# Changes to a minibinder against a GatB/YqeY domain-containing protein

The target is a GatB/YqeY domain-containing protein.

Target sequence: MTTLKAKLQDDLTTAIRERNELHSSTLRLTLSAITNAEVAGKEARVLSDEEVLKVIAKEAKKRREAADAFAKGDRPEQAARETAEGEFLDTYLPKQLSDEELVEIVTQAVAEARAAGAEGPRAMGAVMKIVNPKVAGLAEGGRVAAVVKQQLL

Starting binder sequence: SAAARAVLPLLEPVRQPSDLDGFRRRFREYAARGATDADAAIYRNVLDHLRAVPPGDFPRLLREFKELLR

In silico complex, binder last:
Amino acid sequence: MTTLKAKLQDDLTTAIRERNELHSSTLRLTLSAITNAEVAGKEARVLSDEEVLKVIAKEAKKRREAADAFAKGDRPEQAARETAEGEFLDTYLPKQLSDEELVEIVTQAVAEARAAGAEGPRAMGAVMKIVNPKVAGLAEGGRVAAVVKQQLL
Amino acid sequence: SAAARAVLPLLEPVRQPSDLDGFRRRFREYAARGATDADAAIYRNVLDHLRAVPPGDFPRLLREFKELLR
Repeated sequence: MTTLKAKLQDDLTTAIRERNELHSSTLRLTLSAITNAEVAGKEARVLSDEEVLKVIAKEAKKRREAADAFAKGDRPEQAARETAEGEFLDTYLPKQLSDEELVEIVTQAVAEARAAGAEGPRAMGAVMKIVNPKVAGLAEGGRVAAVVKQQLL
Repeated sequence: SAAARAVLPLLEPVRQPSDLDGFRRRFREYAARGATDADAAIYRNVLDHLRAVPPGDFPRLLREFKELLR
């Protein structure tokens, strides 16, 4: 398997053969989202593995949001199904940074930005420029921004 | 649930996959008047699953979603 998209396609074939409906339905959703992204622009393209990881992460987040909505709407069986779909997609994602790891990276980035003279309204942008490459794919952007904001208070 | 009651009427006219464009249009119009996050999460979930299901399973899955939202 040379690409992440090819791995998803192979896993779909396996899920169909094994009659694993949870996996096959989830993989069809994800592959459909990849195809939509590949044809959304002026020219068709092929997503890189990094771009496919972003699609997988987005699809997993959508499953969690749906699970919350169905749970609040008293549909616990559907909420559990959506949760399981999200957990399955999480197995394709790299291990996420712990809170402690993220705080350490952000603390060092804040110190670095301050040493370079960043202050006031510009400090957030300066810190994010240092943090973003270090956490790419390993922590959700909203989570990262929240930690940076808290440390700049 | 209020979100199920909001989405179900938008889904009811759907009979076949080509009707999903109408479902998208009706939700866009509804959302212009103030859809909640729960409304949007349920709408996206239903749309995504119905677009991705094999054509032979579409009628069954459509019925299941209409019942789920009642």

All structures and binding effects described here are computed rather than measured, and the predictions may be mistaken.

## 1. S1M and N45M

The predicted outcome of S1M with N45M is a large loss of binding relative to the starting design, the first parent. In the parent, binder S1 rests against target G73, while N45, on helix 3, packs against target A66 and F70 and hydrogen-bonds to E82. The mutant cannot be placed reliably on the target. Methionine cannot reproduce the amide's hydrogen bond, which may contribute, although the two changes are not separated.

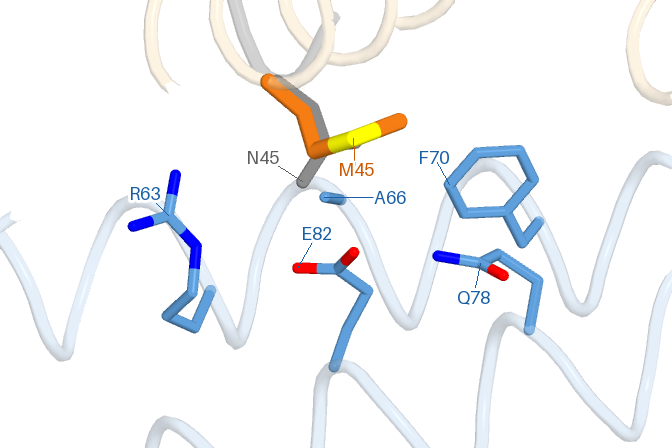
N45M near target R63, A66, F70, Q78 and E82, with the old side chain in gray, the new one in orange and target residues in blue. Only one of the repeated predictions is pictured each time, with dashes for its possible hydrogen bonds; some don't hold up in repeat predictions, and the text doesn't count them.

## 2. P54I and L68F

The P54I and L68F changes are predicted to hurt binding badly. Binder P54, in a loop, originally lies against target R28. L68, on helix 4, packs against target F70, R75 and Q78, and also makes a backbone hydrogen bond with R75. Neither replacement keeps a consistent contact. Both are hydrophobic, so shape, or the backbone restraint of proline, may matter more than hydrophobicity alone.

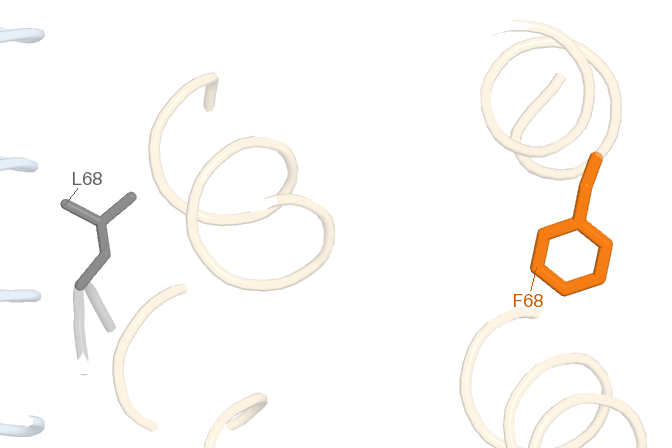
L68F, with the old binder laid onto the new pose and no target residue close enough to be drawn.

## 3. A38D, H49R and D57E

Taken together, A38D, H49R and D57E appear to favor binding in the prediction. On helix 3, binder A38 only grazes target A69, whereas D38 packs against it and forms a salt bridge with target K72, despite the nearby negative charge of target D68. Binder H49 packs against target L29 and hydrogen-bonds to E82. R49 keeps that packing and forms salt bridges with both E82 and E85, although it approaches the positive target residues R63 and R81.

Position 57, on helix 4, has no lasting target contact before or after, and binder A52 loses its contact with target R28. The new charge pairs plausibly outweigh the repulsions, but no single change can be credited. This mutant becomes the parent.

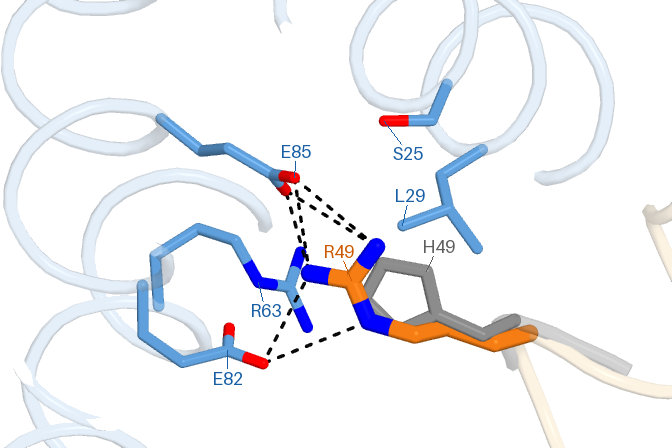
H49R with target S25, L29, R63, E82 and E85.

## 4. I42A and A52L

I42A and A52L make predicted binding much weaker. In the parent, binder I42 covers target A69 and F70, and A52, further along helix 3, touches target L29. No dependable pose emerges for the mutant. Alanine removes most of the hydrophobic side chain at 42, while leucine may be too long for the space at 52. Either could be responsible.

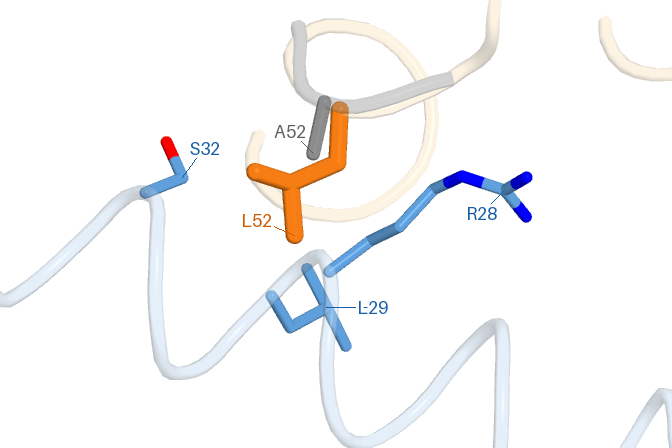
A52L laid onto the parent's pose, with target R28, L29 and S32.

## 5. N45Y and P54D

Binding after N45Y and P54D is expected to be far worse than that of the parent. There, binder N45 fits against target A66 and hydrogen-bonds to E82, and P54 meets target R28. The mutant's placement is uncertain. Tyrosine may be too bulky for the asparagine site. Aspartate could in principle pair with R28, but no such rescue is evident.

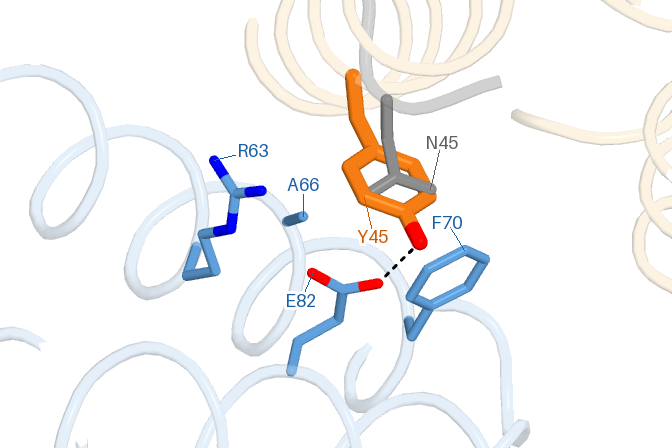
N45Y with target R63, A66, F70 and E82.

## 6. D48H, R49W and L68Y

In the mutant carrying D48H, R49W and L68Y, the modelled interaction is greatly weakened. Binder D48, on helix 3, normally forms a salt bridge with target K62, and R49 pairs with target E82 and E85. Histidine and tryptophan remove the charges behind these pairings, while tyrosine brings a ring to the leucine site beside target F70. With no trustworthy pose, these explanations remain inferences.

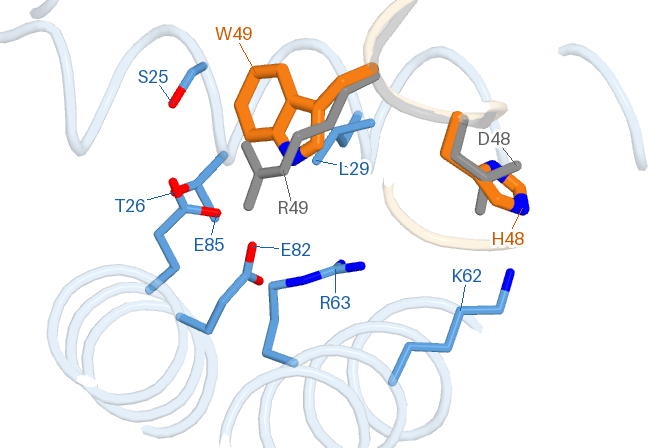
R49W and D48H laid onto the parent's pose, with target S25, T26, L29, K62, R63, E82 and E85.

## 7. N45E, R51E and P54K

The computed outcome of N45E, R51E and P54K is a large loss of binding. The mutant's binding geometry is unresolved, but the parent's contacts suggest two charge conflicts. Glutamate replaces binder N45, a hydrogen-bond partner of the acidic target E82, and lysine replaces the proline lying against the basic target R28. Binder R51, on helix 3, has no regular target contact to lose.

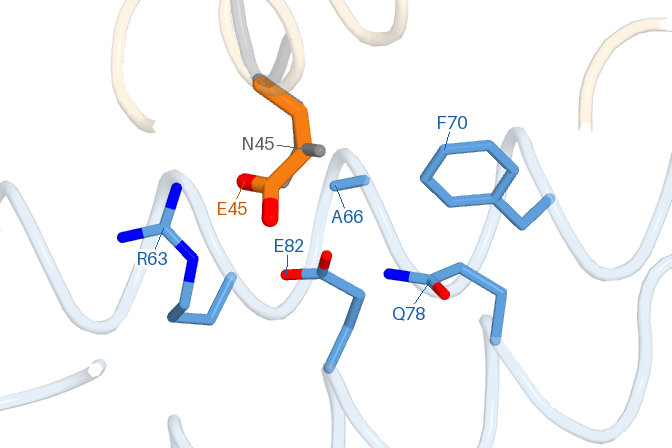
N45E laid onto the parent's pose, with target R63, A66, F70, Q78 and E82.

## 8. V53A, P54F and E64D

The V53A, P54F and E64D changes are predicted to hurt binding severely, leaving no credible pose. Of the three original binder residues, only P54 consistently touches the target, at R28. Its rigid ring may set the loop's shape in a way phenylalanine cannot. Loop residue V53 and helix 4 residue E64 could instead matter within the binder, which the interface contacts cannot show.

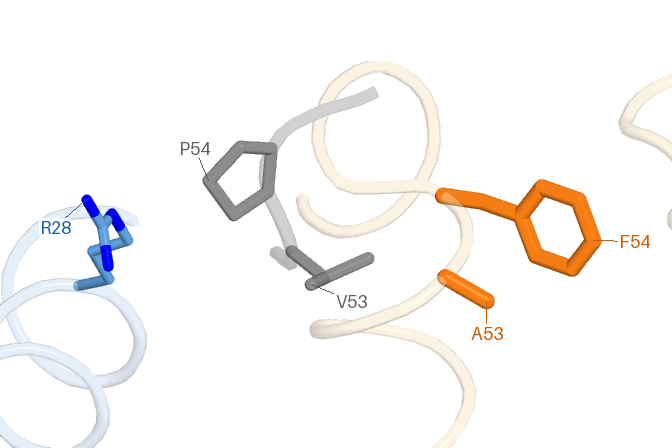
P54F and V53A laid onto the parent's pose, with target R28.

## 9. A41S and D48N

As a pair, A41S and D48N appear to strongly disfavor predicted binding. In the parent, binder A41 on helix 3 packs against target E65, and D48 pairs with target K62 while lying near the like-charged E59. The mutant has no well-defined position on the target. Asparagine keeps roughly the shape of aspartate without its charge, suggesting that the salt bridge matters, though the added hydroxyl at 41 may also be costly.

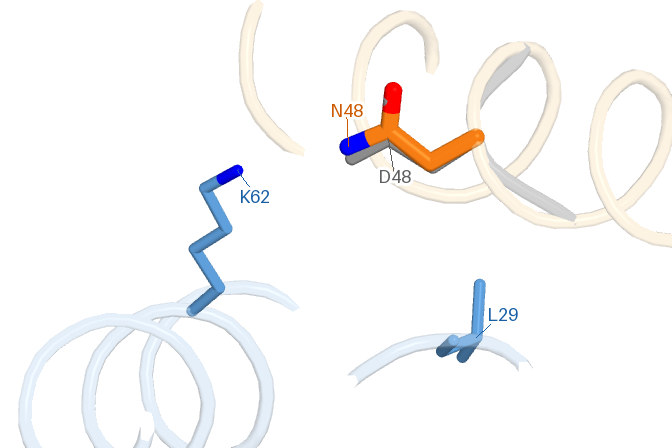
D48N laid onto the parent's pose, with target L29 and K62.

## 10. I42V, D48Y and P54D

I42V, D48Y and P54D make computed binding far weaker. Valine shortens the binder side chain that covers target A69 and F70, tyrosine removes the charge facing target K62, and aspartate replaces the proline beside target R28. Three existing contacts are thus altered at once, and the model is too uncertain to show what replaces them.

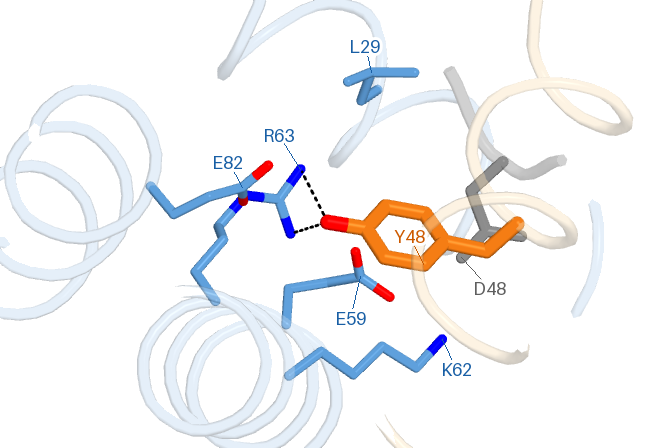
D48Y with target L29, E59, K62, R63 and E82.

## 11. A4Q and I42N

Predicted binding after A4Q and I42N is much worse than that of the parent. Binder A4, on helix 1, only brushes target R75, so it has little contact to lose. I42, however, sits on the nonpolar target residues A69 and F70, which offer an asparagine amide no side-chain hydrogen bonds. That mismatch is a plausible cause, although the mutant yields no reliable complex to inspect.

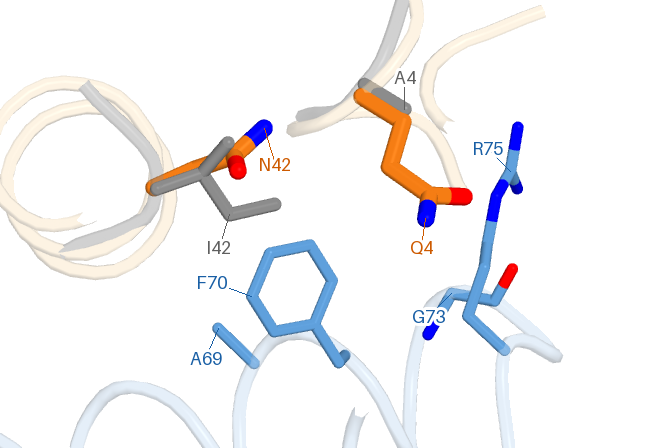
I42N and A4Q laid onto the parent's pose, with target A69, F70, G73 and R75.

## 12. D38E, I42V and R49Q

In the mutant with D38E, I42V and R49Q, the predicted interaction is sharply weakened, and no convincing pose remains. Glutamate retains the binder charge that pairs with target K72 but alters its reach, and valine offers less surface to target A69 and F70. Neutral glutamine cannot form the salt bridges of R49 with target E82 and E85. These individually modest changes may add up.

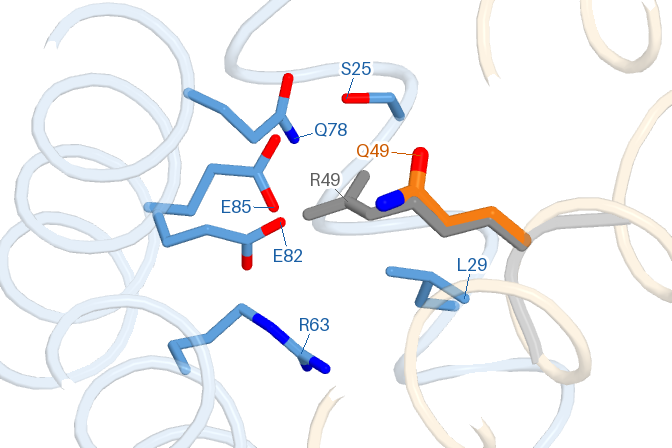
R49Q laid onto the parent's pose, with target S25, L29, R63, Q78, E82 and E85.

## 13. A4D, N45Y and D48V

The expected outcome of A4D, N45Y and D48V is a large loss of binding. Aspartate places a negative charge where binder A4 skims target R75. The other changes remove the amide that hydrogen-bonds to target E82 and the carboxylate that pairs with target K62. The mutant cannot be positioned with confidence, perhaps because both polar anchors on helix 3 are replaced together.

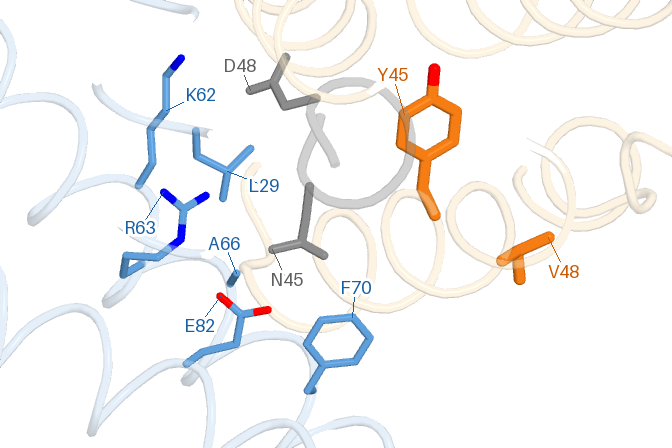
N45Y and D48V laid onto the parent's pose, with target L29, K62, R63, A66, F70 and E82.

## 14. S1P, D48R and L68W

The S1P, D48R and L68W changes are modelled to hurt binding greatly. Proline replaces the terminal binder serine beside target G73, and tryptophan enlarges the side chain against target F70, R75 and Q78. Arginine at 48 might suit target E59, but it reverses the charge facing K62. Repulsion or crowding could explain the result, though the pose is too doubtful to distinguish them.

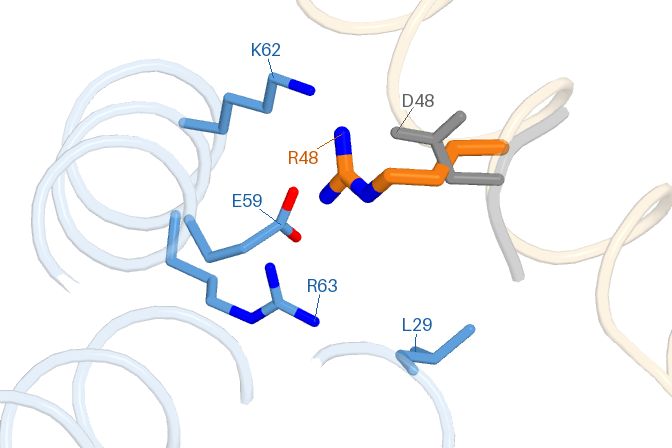
D48R with target L29, E59, K62 and R63.

## 15. A4R and I42L

In combination, A4R and I42L appear to strongly disfavor binding in the model, which finds no secure placement. Arginine introduces a positive charge where binder A4 lightly touches target R75. Leucine matches I42 in size and hydrophobicity but branches differently, and may fit less well over target A69 and F70. The cost of each change alone is unknown.

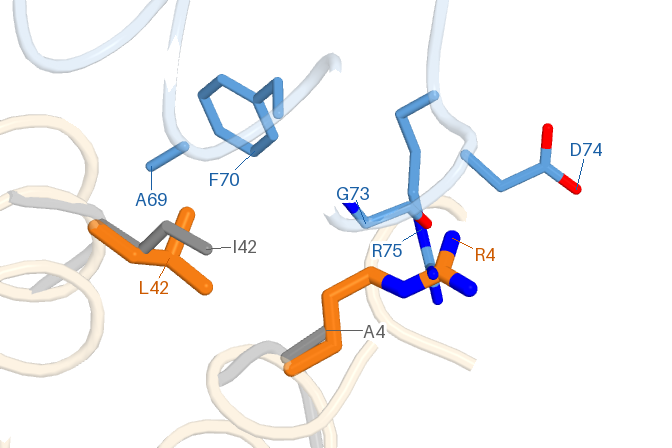
I42L and A4R laid onto the parent's pose, with target A69, F70, G73, D74 and R75.

## 16. A4L and A52V

A4L and A52V make predicted binding stronger. Where binder A4 has only a glancing contact with target R75, L4 packs against F70, G73 and R75. At the end of the interface near the P54 loop, V52 keeps alanine's contact with target L29 and regains one with R28. Binder L69 loses a backbone hydrogen bond to target R75.

Both changes add nonpolar surface, which suits the target's hydrophobic residues and the aliphatic stems of its arginines. Fuller packing probably explains the gain, but its division between the two sites is unknown. This mutant becomes the parent.

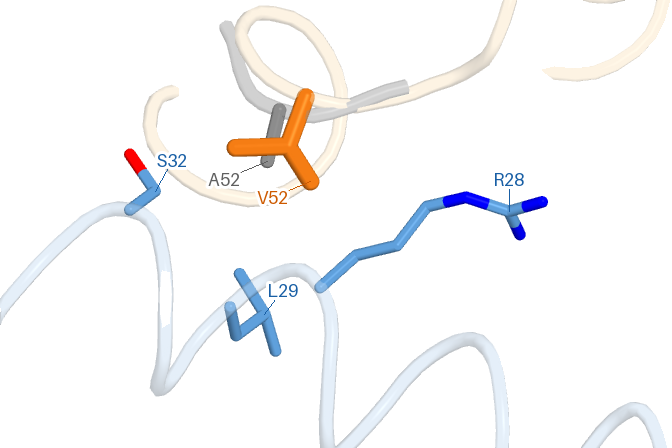
A52V with target R28, L29 and S32.

## 17. R44P, V52A and L68Y

Binding after R44P, V52A and L68Y is predicted to be far worse than that of the parent. Binder R44 forms a salt bridge with target E65 and packs against K62 despite their like charges. Proline removes that side chain and is likely to distort helix 3. Alanine trims the packing against target R28 and L29, and tyrosine may crowd the site by target F70, R75 and Q78. No reliable pose is obtained, and the parent is retained.

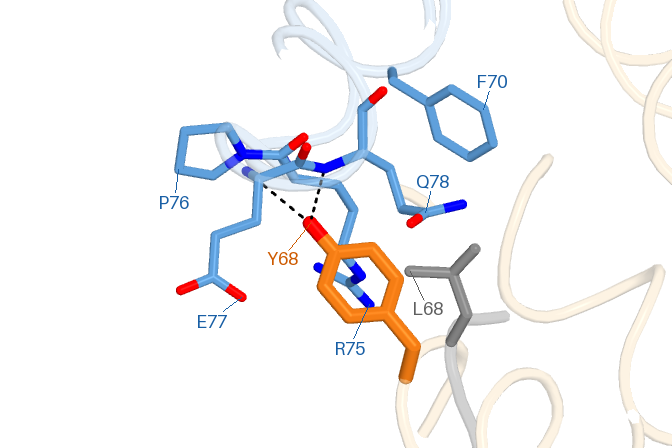
L68Y with target F70, R75, P76, E77 and Q78.

## What the predictions favor

The best design is mutant 16, which carries A4L, A38D, H49R, A52V and D57E. It is predicted to bind far better than the starting design, and its interface is modelled with confidence.

Final binder sequence: SAALRAVLPLLEPVRQPSDLDGFRRRFREYAARGATDDDAAIYRNVLDRLRVVPPGEFPRLLREFKELLR

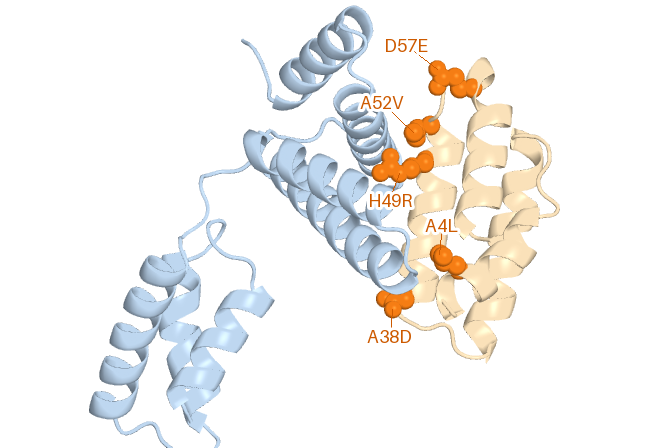
The final complex, with the target in pale blue, the binder in pale orange and side chains that differ from the start as orange spheres.

Every mutant combines changes, so preferences at individual positions are inferred. The predictions favor a binder helix with charges matched to the target: acidic residues at 38 and 48 for target K72 and K62, and arginines at 44 and 49 for target E65 and the E82/E85 pair. Between them, a small alanine at 41 meets target E65, and a compact asparagine at 45 packs against target A66 and F70 while hydrogen-bonding to E82.

Closely fitting aliphatic side chains supply most of the remaining contacts. Binder L4, I42 and L68 gather around target F70, with I42 also covering A69 and the two leucines reaching R75. Binder V52 packs against target R28 and L29, and P54 against R28. At the termini, binder S1 touches target G73, and R70 makes a backbone hydrogen bond with target R75.

The predictions argue against removing the charge at binder 48 or 49, placing aromatic rings at 68, or putting proline within helix 3. They also argue against replacing I42, N45 or P54, since every mutant that does so, even conservatively, fares much worse. Both predicted gains come from mutants that strengthen existing or marginal contacts with a complementary charge or additional aliphatic surface, while leaving those three residues intact.